# Editing a minibinder against a DUF5320 protein

The target is a DUF5320 domain-containing protein from Acetobacteraceae.

Target sequence: MSRGSSGRILSIGQKLSTALAEPDRQADGLRNLSVAPQEFVDEFHRLFAGTGVLQDQDKVRAATVLYNTLRNGAARQIELYVQMGKALLAAERKFAPEEWKLLIDRSDTLFKVPKNRAVMWRQVALAVEEGRLPLDLLPDSYSVAYVFTHYEPQRIQKAIEAGVLRPSVTRKEAEHFRRLPLTGQNAGPPPAAELDRLLEQERRLEEKLVAIRARIAELRRGAGALAG

Starting binder sequence: SDEEVDEALAEFVAKFGAELGDEAYEILEEIYDYMVADDDEENIDELFDALQEFADVLDIDLEEWMHFFFNNIDIDLLEAIVDQHNQ

Predicted starting complex, target first:
């Protein structure tokens, strides 16, 4: 599953992207050129500042082709999981509830699709149909898109404004944002009860780490004994 | 808190008519481990497979369970549920 940025390159890479989107895809490639490739260009320039990469047209072209290919692939993946979800919705609407349950309970054998995946695709497609999630901001990952189907409308709006709801979002970003207060500011100190829970979690993780380190040391002593 | 855990478990029993046995709690601990793991991409399929396994073990509807899980159980509550059982 592809993860990446939301746009295409519009500078030097724009010229190369247009040339590489030659006859078979020229119209589609041109329609895609307006999306925020400047973010990619800026990061690419920052990464390779002080190197010869930025002056090497073959490398810039290769990076541009790679970016466009990955983003076009991601856009198709989103299209596909939405289409699969729409098909699941349409089928559900034709079957009685009991019949639908039997079909979905056997999804892995009948359709070669894990049942949880069918649930997620259908719910994402439903959220799009109901206008709860904007199609053009759907995550590359359908599993992450499914997390957003549980957001309340006000939180979706906030996620759009914060740039969290975007194709490249991760599950952890979506889960973190879901827990932030909708009212008040995110910069406030945690409640005392939350602090106590976090301190206890830290203690447990420290205990697990000590056990892991002890096991590593034991294995290293055994390896040293064999070598010596 | 124990009170938050007791309330969540009561809501679960009210919704699904099922109580958690030891196997279900083991699966919840696996779900917690997947949720806190550093590498989201490697664990996301396992997370949803574990959610499905939980529903299968308890013979409850998967879609309703996944909806309940994501709307009512955050990471902190999940940890508390597992911790209360392991006391």
């Amino acid at each position: 599953m592809s993860r990446g940025s939301s746009g295409r390159i519009l500078s030097i890479g724009q010229k190369l992207s247009t040339a590489l989107a030659e006859p078979d895809r020229q119209a589609d490639g041109l329609r895609n050129l307006s999306v925020a490739p400047q973010e990619f260009v800026d990061e690419f320039h920052r990464l390779f500042a002080g190197t010869g990469v930025l002056q090497d047209q073959d490398k810039v072209r290769a990076a541009t082709v790679l970016y466009n290919t990955l983003r076009n692939g991601a856009a198709r993946q989103i299209e596909l999981y939405v289409q699969m979800g729409k098909a699941l919705l349409a089928a559900e609407r034709k079957f009685a509830p009991e019949e639908w349950k039997l079909l979905i309970d056997r999804s892995d054998t009948l359709f070669k699709v894990p049942k949880n995946r069918a649930v997620m695709w259908r719910q994402v497609a439903l959220a799009v149909e109901e206008g709860r999630l904007p199609l053009d901001l759907l995550p590359d990952s359908y599993s992450v898109a499914y997390v957003f189907t549980h957001y309340e409308p006000q939180r979706i709006q906030k996620a759009i404004e914060a740039g969290v709801l975007r194709p490249s979002v991760t599950r952890k970003e979506a889960e973190h944002f879901r827990r932030l207060p909708l009212t008040g500011q995110n910069a406030g100190p945690p409640p005392a009860a939350e602090l106590d829970r976090l301190l206890e979690q830290e203690r447990r993780l420290e205990e697990k780490l000590v056990a892991i380190r002890a096991r590593i040391a034991e294995l290293r002593r055994g390896a040293g004994a064999l070598a010596g | 808190s124990d009170e938050e855990v007791d309330e969540a478990l009561a809501e679960f029993v009210a919704k699904f008519g099922a109580e958690l046995g030891d196997e279900a709690y083991e699966i919840l601990e696996e779900i917690y481990d997947y949720m806190v793991a550093d590498d989201d991409e490697e664990n996301i399929d396992e997370l949803f497979d574990a959610l499905q396994e939980f529903a299968d073990v308890l013979d409850i509807d998967l879609e309703e369970w996944m909806h309940f899980f994501f709307n009512n159980i955050d990471i902190d509550l999940l940890e508390a549920i597992v911790d209360q059982h392991n006391q």

All structures here, and the effect of each replacement, are computed predictions rather than measurements.

Candidate 1. What does the charge reversal E4R do to the starting design, our first reference? The binder's Glu4 sits in helix 1 and has no steady contact with the target. Prediction: the replacement is expected to make little difference, and the reference stays. The binder shifts on the target, but Arg4 finds no lasting partner either, which probably explains why the charge matters so little.

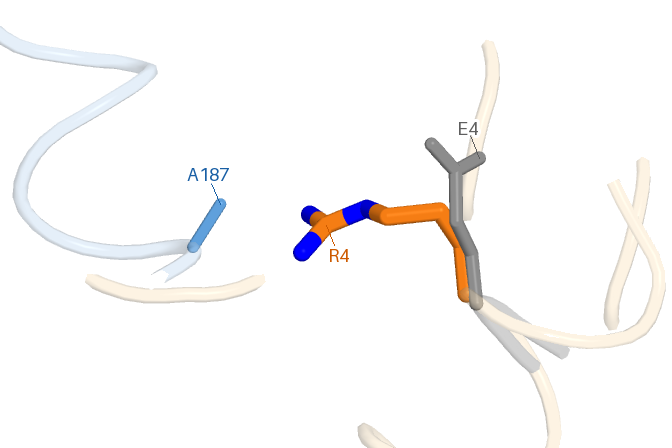
E4R with target Ala187, the old binder laid onto the new pose, showing the old side chain in gray, the new one in orange and the target in blue. Here and below, any dashes link polar atoms that lie close in one sampled model; a bond that most other predictions lack is treated as absent in the text.

Candidate 2. What happens when M35Y is paired with E41G? Met35, in binder helix 2, makes a backbone hydrogen bond to target Arg171, while Glu41 in helix 3 has no steady partner. Prediction: the pair is predicted to be harmless but no improvement, so it is set aside. Tyr35 keeps the backbone bond and adds packing and a hydrogen bond with target Glu175. The pose shifts, however, and the binder's Asp38 loses its salt bridge to target Lys172, among other changes. Gains and losses may simply cancel.

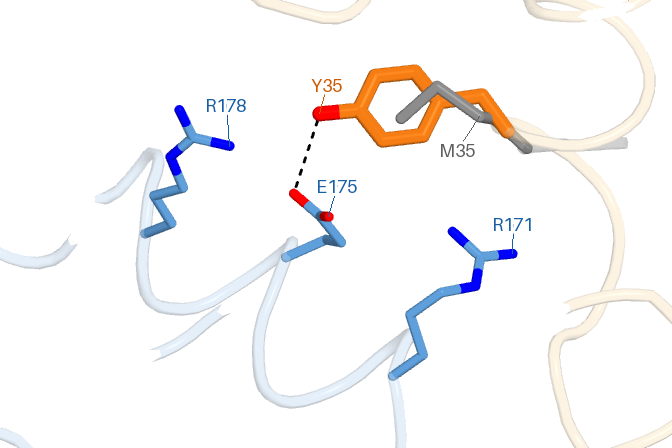
M35Y with target Arg171, Glu175 and Arg178.

Candidate 3. How does the binder respond to F54V, which trades an aromatic ring in helix 3 for a small branched side chain? Phe54 makes no steady contact with the target. Prediction: this is expected to help, and the candidate becomes the reference. Val54 does not engage the target either, so the contacts do not explain the gain. A change in how the binder's own helices pack is one possibility.

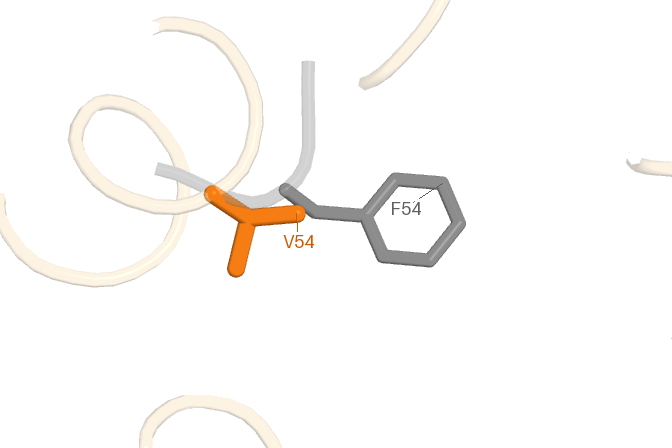
F54V, with no target residue close enough to be drawn.

Candidate 4. What comes of combining E29D, A50G and N71V? The binder's Glu29 (helix 2) and Ala50 (helix 3) have no steady target contacts, and Asn71 (helix 4) only grazes target His150 and Arg178. Prediction: the effect is expected to be neutral, leaving the reference unchanged. Asp29 forms salt bridges with target Arg204 and Lys208, Gly50 has no partner, and Val71 remains at the fringe. Helix 2 picks up further contacts, but the binder's Asp49 loses its salt bridge to target Arg117, which may offset them.

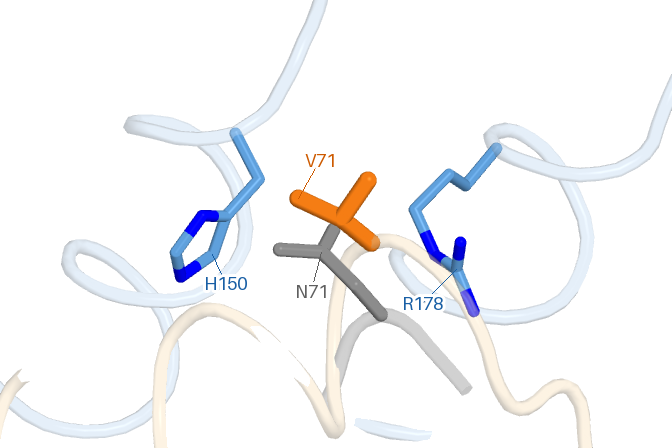
N71V with target His150 and Arg178.

Candidate 5. What does D39H do in the binder's loop between helices 2 and 3? In the reference, Asp39 has no steady hold on the target. Prediction: the replacement is expected to hurt and is dropped. His39 nevertheless packs against target Thr170, Arg171 and Lys172 and hydrogen bonds to the backbone of the latter two. These added contacts do not account for the result. Perhaps a negative charge suits this basic stretch better than a mostly neutral ring.

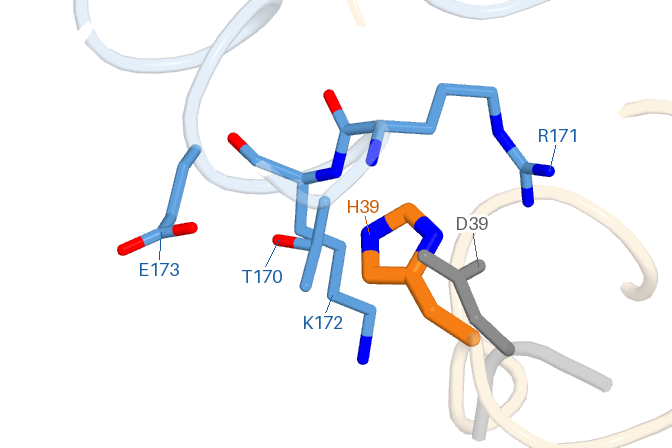
D39H with target Thr170, Arg171, Lys172 and Glu173, the old binder laid onto the new pose.

Candidate 6. How do E63N and F70D, both in binder helix 4, affect the complex? Glu63 rests on target Val119, forms a salt bridge with Arg122 and hydrogen bonds to Gln123. Phe70 lies against target Tyr146 and His150 and makes a backbone hydrogen bond to Arg178. Prediction: together they are predicted to be very harmful, and neither is kept. The binder can no longer be placed reliably, so its new contacts are unknown. Losing the charge pair, the aromatic packing or both could be responsible.

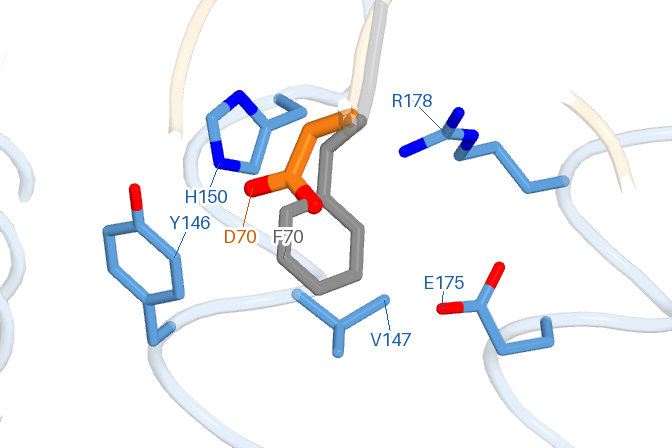
F70D laid onto the earlier design's pose, with target Tyr146, Val147, His150, Glu175 and Arg178.

Candidate 7. What about F70N on its own? This puts a small polar amide where the binder's ring meets target Tyr146 and His150. Prediction: it is expected to hurt badly, so Phe70 stays. Asn70 still touches His150 and keeps the backbone bond to target Arg178, but the packing with Tyr146 is gone. The pose shifts, separating binder Leu47 from target Arg171 and binder Asp49 from target Arg117. The site appears to need a large nonpolar side chain, which would also fit the result with Asp70.

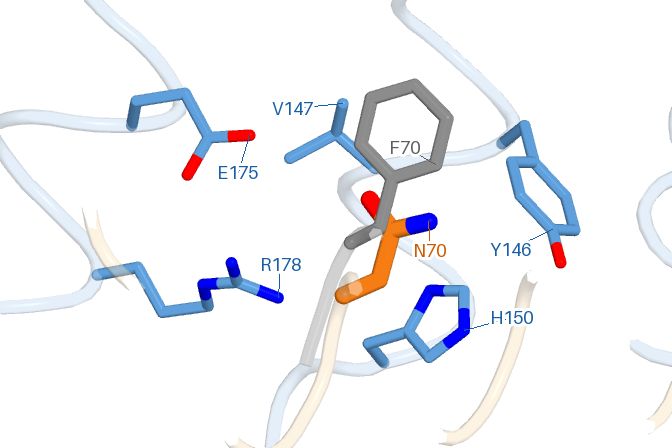
F70N with target Tyr146, Val147, His150, Glu175 and Arg178.

Candidate 8. What follows from E30D, I44L and N71V together? The binder's Glu30 (helix 2) has no steady partner, Ile44 (helix 3) packs against target Ser143 and Arg171, and Asn71 brushes target His150 and Arg178. Prediction: the combination is predicted to be helpful, and all three replacements enter the reference. Asp30 stays unengaged, Leu44 retains only Arg171, and Val71 now packs against His150 with a backbone hydrogen bond to Arg178. The binder's Asp39 also reaches target Thr170 and the Arg171 backbone, while its His67 hydrogen bonds to His150. Better seating at both patches is a plausible cause, though no single replacement can take the credit.

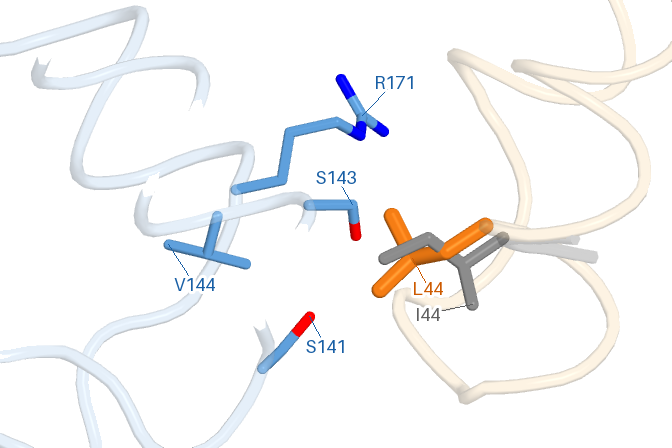
I44L with target Ser141, Ser143, Val144 and Arg171, the old binder laid onto the new pose.

Candidate 9. How does A50G fare alone in this reference? Ala50, in binder helix 3, still has no steady contact with the target. Prediction: it is expected to do considerable harm and is not adopted. Gly50 has no partner either, but the pose moves and the binder's Asp39 lets go of target Thr170 and Arg171. Glycine tends to loosen helices, which could disturb the nearby interface. The same replacement was tolerated within candidate 4, so any such cost seems to depend on the surrounding sequence.

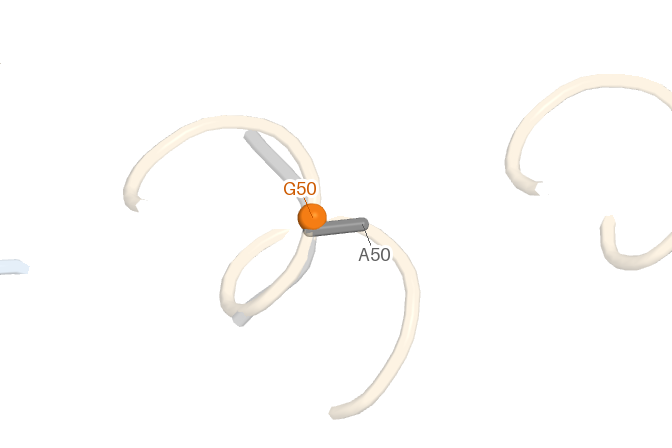
A50G, the old binder laid onto the new pose, with no target residue near enough to be drawn.

Candidate 10. What do I73V and D74L do to the binder's loop after helix 4? Ile73 makes a backbone hydrogen bond to target Arg179, and Asp74 leans on the same arginine. Prediction: the pair is expected to hurt severely, and the reference stands. No dependable bound arrangement emerges. Leucine may be a poor substitute for an acid beside arginine, or the loop may change shape, but the two replacements cannot be separated.

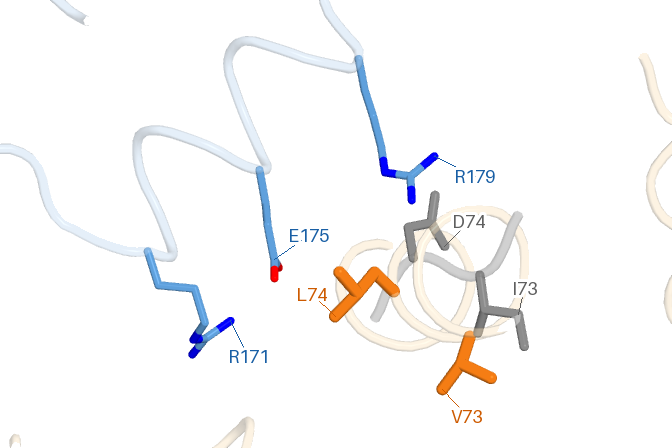
D74L and I73V laid onto the earlier design's pose, with target Arg171, Glu175 and Arg179.

Candidate 11. What is the effect of F48W, L62N and I73K? Phe48, in binder helix 3, nestles among target Asn116, Met120, Ser143 and Tyr146. Leu62, in helix 4, touches target Lys115 and Asn116, and Ile73 has its backbone bond to target Arg179. Prediction: this set is predicted to be highly harmful and is discarded. The binder's position becomes too uncertain to assign contacts. Tryptophan might crowd its site, while asparagine and lysine each put a polar group in place of a hydrophobic one, and any of these could contribute.

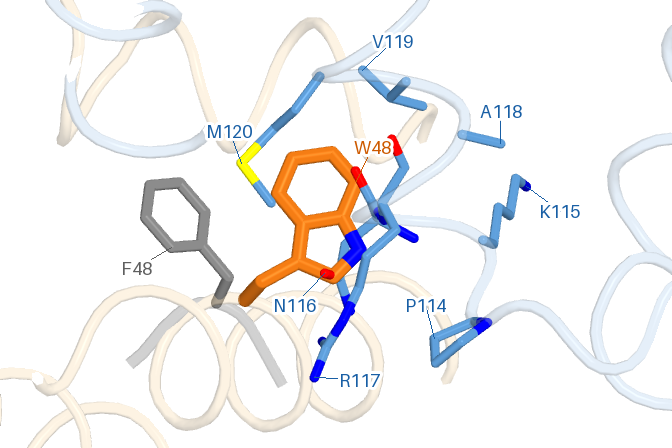
F48W laid onto the earlier design's pose, with the target stretch from Pro114 to Met120.

Candidate 12. What happens when M66F and N72F add rings to binder helix 4? Met66 packs against target Val119, Met120 and Tyr146, while Asn72 only skims target Arg179. Prediction: they are expected to hurt a great deal, so neither is carried forward. Phe66 keeps Val119 and Tyr146 but trades Met120 for Asn116, and Phe72 has no steady partner. Elsewhere, the binder's Phe48, Asp39 and His67 lose interactions with target Asn116, Thr170 and His150, respectively. A rigid ring may fit less well than flexible methionine, although N72F could share the blame.

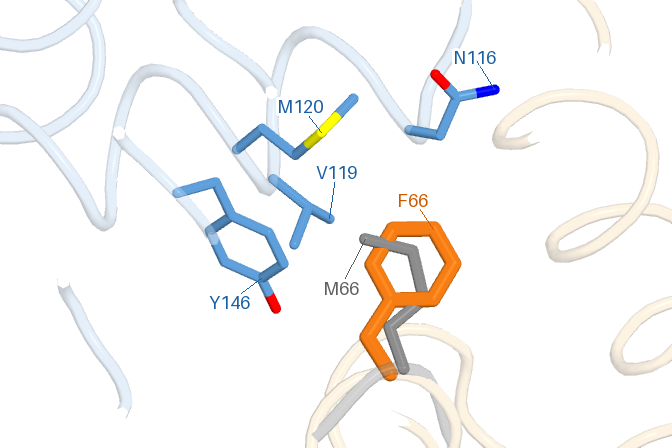
M66F with target Asn116, Val119, Met120 and Tyr146, the old binder laid onto the new pose.

Candidate 13. Where do Q52R and D74T lead? Gln52, in binder helix 3, hydrogen bonds to both the side chain and backbone of target Asn116, and the loop residue Asp74 contacts target Arg179. Prediction: the changes are predicted to be strongly harmful and are left behind. There is no trustworthy pose to inspect. Arginine cannot both donate and accept hydrogen bonds as glutamine's amide does, and both replacements make the binder less negative beside basic target residues. Either effect might matter.

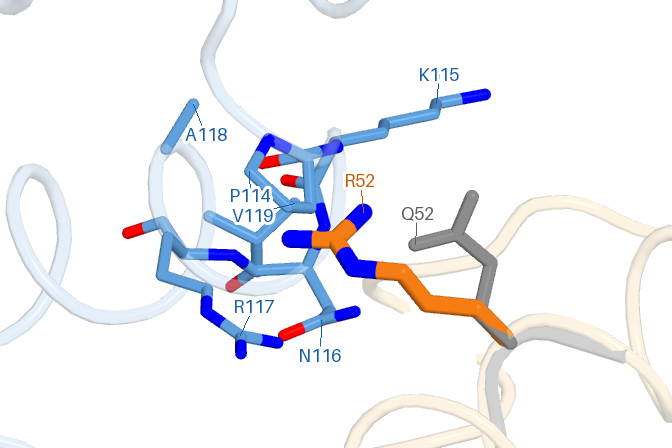
Q52R laid onto the earlier design's pose, with the target stretch from Pro114 to Val119.

Candidate 14. How does V71Y play out in binder helix 4? Val71 packs against target His150 and makes a backbone hydrogen bond to Arg178. Prediction: tyrosine is expected to hurt substantially, so valine remains. Tyr71 makes only glancing contact with target His150, Glu152 and Arg178, and the binder's Asp39 comes off target Thr170. Since the smaller asparagine and valine are both accommodated, the ring is probably too bulky here.

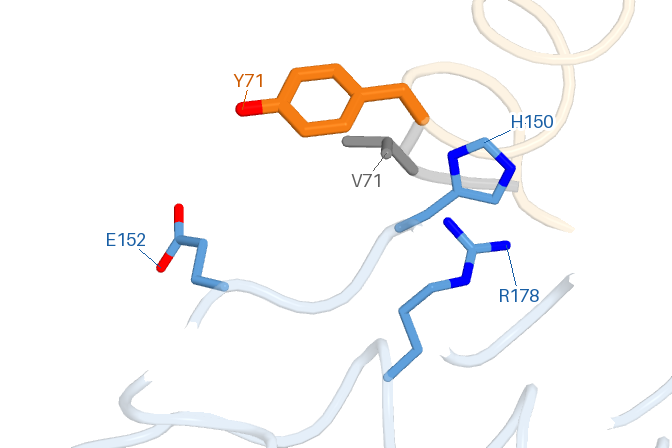
V71Y with target His150, Glu152 and Arg178.

Candidate 15. What do L20P and E46A change? Leu20 lies in a binder loop and Glu46 in helix 3, and neither steadily touches the target. Prediction: the pair is expected to help and joins the reference. Pro20 and Ala46 make no steady target contacts either, though the binder's Met35 gains packing against target Arg171. Proline may stiffen the loop and alanine may steady the helix, but the contacts establish neither explanation.

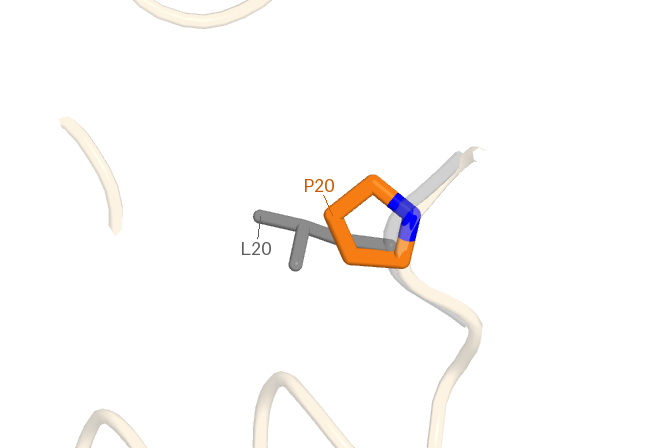
L20P, the old binder laid onto the new pose, with no target residue close enough to be drawn.

The best design overall is candidate 15, which carries L20P, E30D, I44L, E46A, F54V and N71V. It is predicted to be far better than the start, and its interface is modelled with confidence.

Final binder sequence: SDEEVDEALAEFVAKFGAEPGDEAYEILEDIYDYMVADDDEENLDALFDALQEVADVLDIDLEEWMHFFFVNIDIDLLEAIVDQHNQ

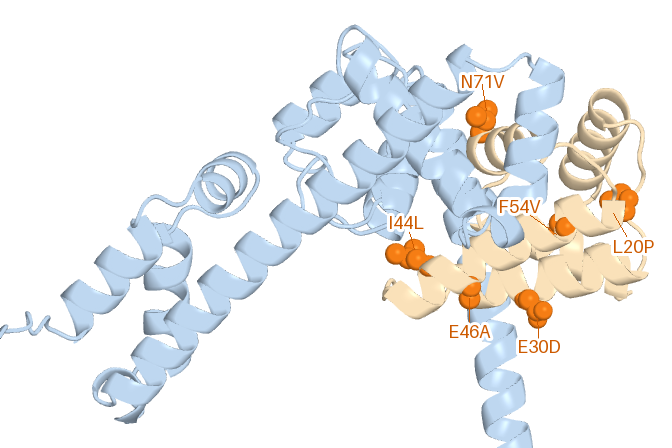
The final complex, with the target in pale blue, the binder in pale orange and the side chains that differ from the start as orange spheres.

So what does this target want from a binder? The predictions favor a nonpolar center built from the binder's Phe48, Met66 and Phe70, all meeting target Tyr146, with Leu62 alongside on target Lys115, Asn116 and Val119. The case for a large nonpolar side chain is clearest at position 70, where a replacement was tested alone. The others were changed only in combinations.

Around that center, the favored design matches basic target residues with acidic binder ones: Asp39 with Arg171, Asp45 and Asp49 with Arg117, Glu63 with Arg122, Asp74 with Arg179 and Glu79 with Lys208. It also keeps the amide of binder Gln52 on target Asn116 and a compact residue at position 71, although Val71 is not among the final steady contacts.

The predictions argue against a small polar residue at binder position 70, tyrosine at 71, histidine at 39 and, in at least one background, glycine at 50. Extra contacts alone do not ensure a better result. The predicted gains come with the nonpolar center intact, from modest changes at its edge and from positions that make no steady contact with the target.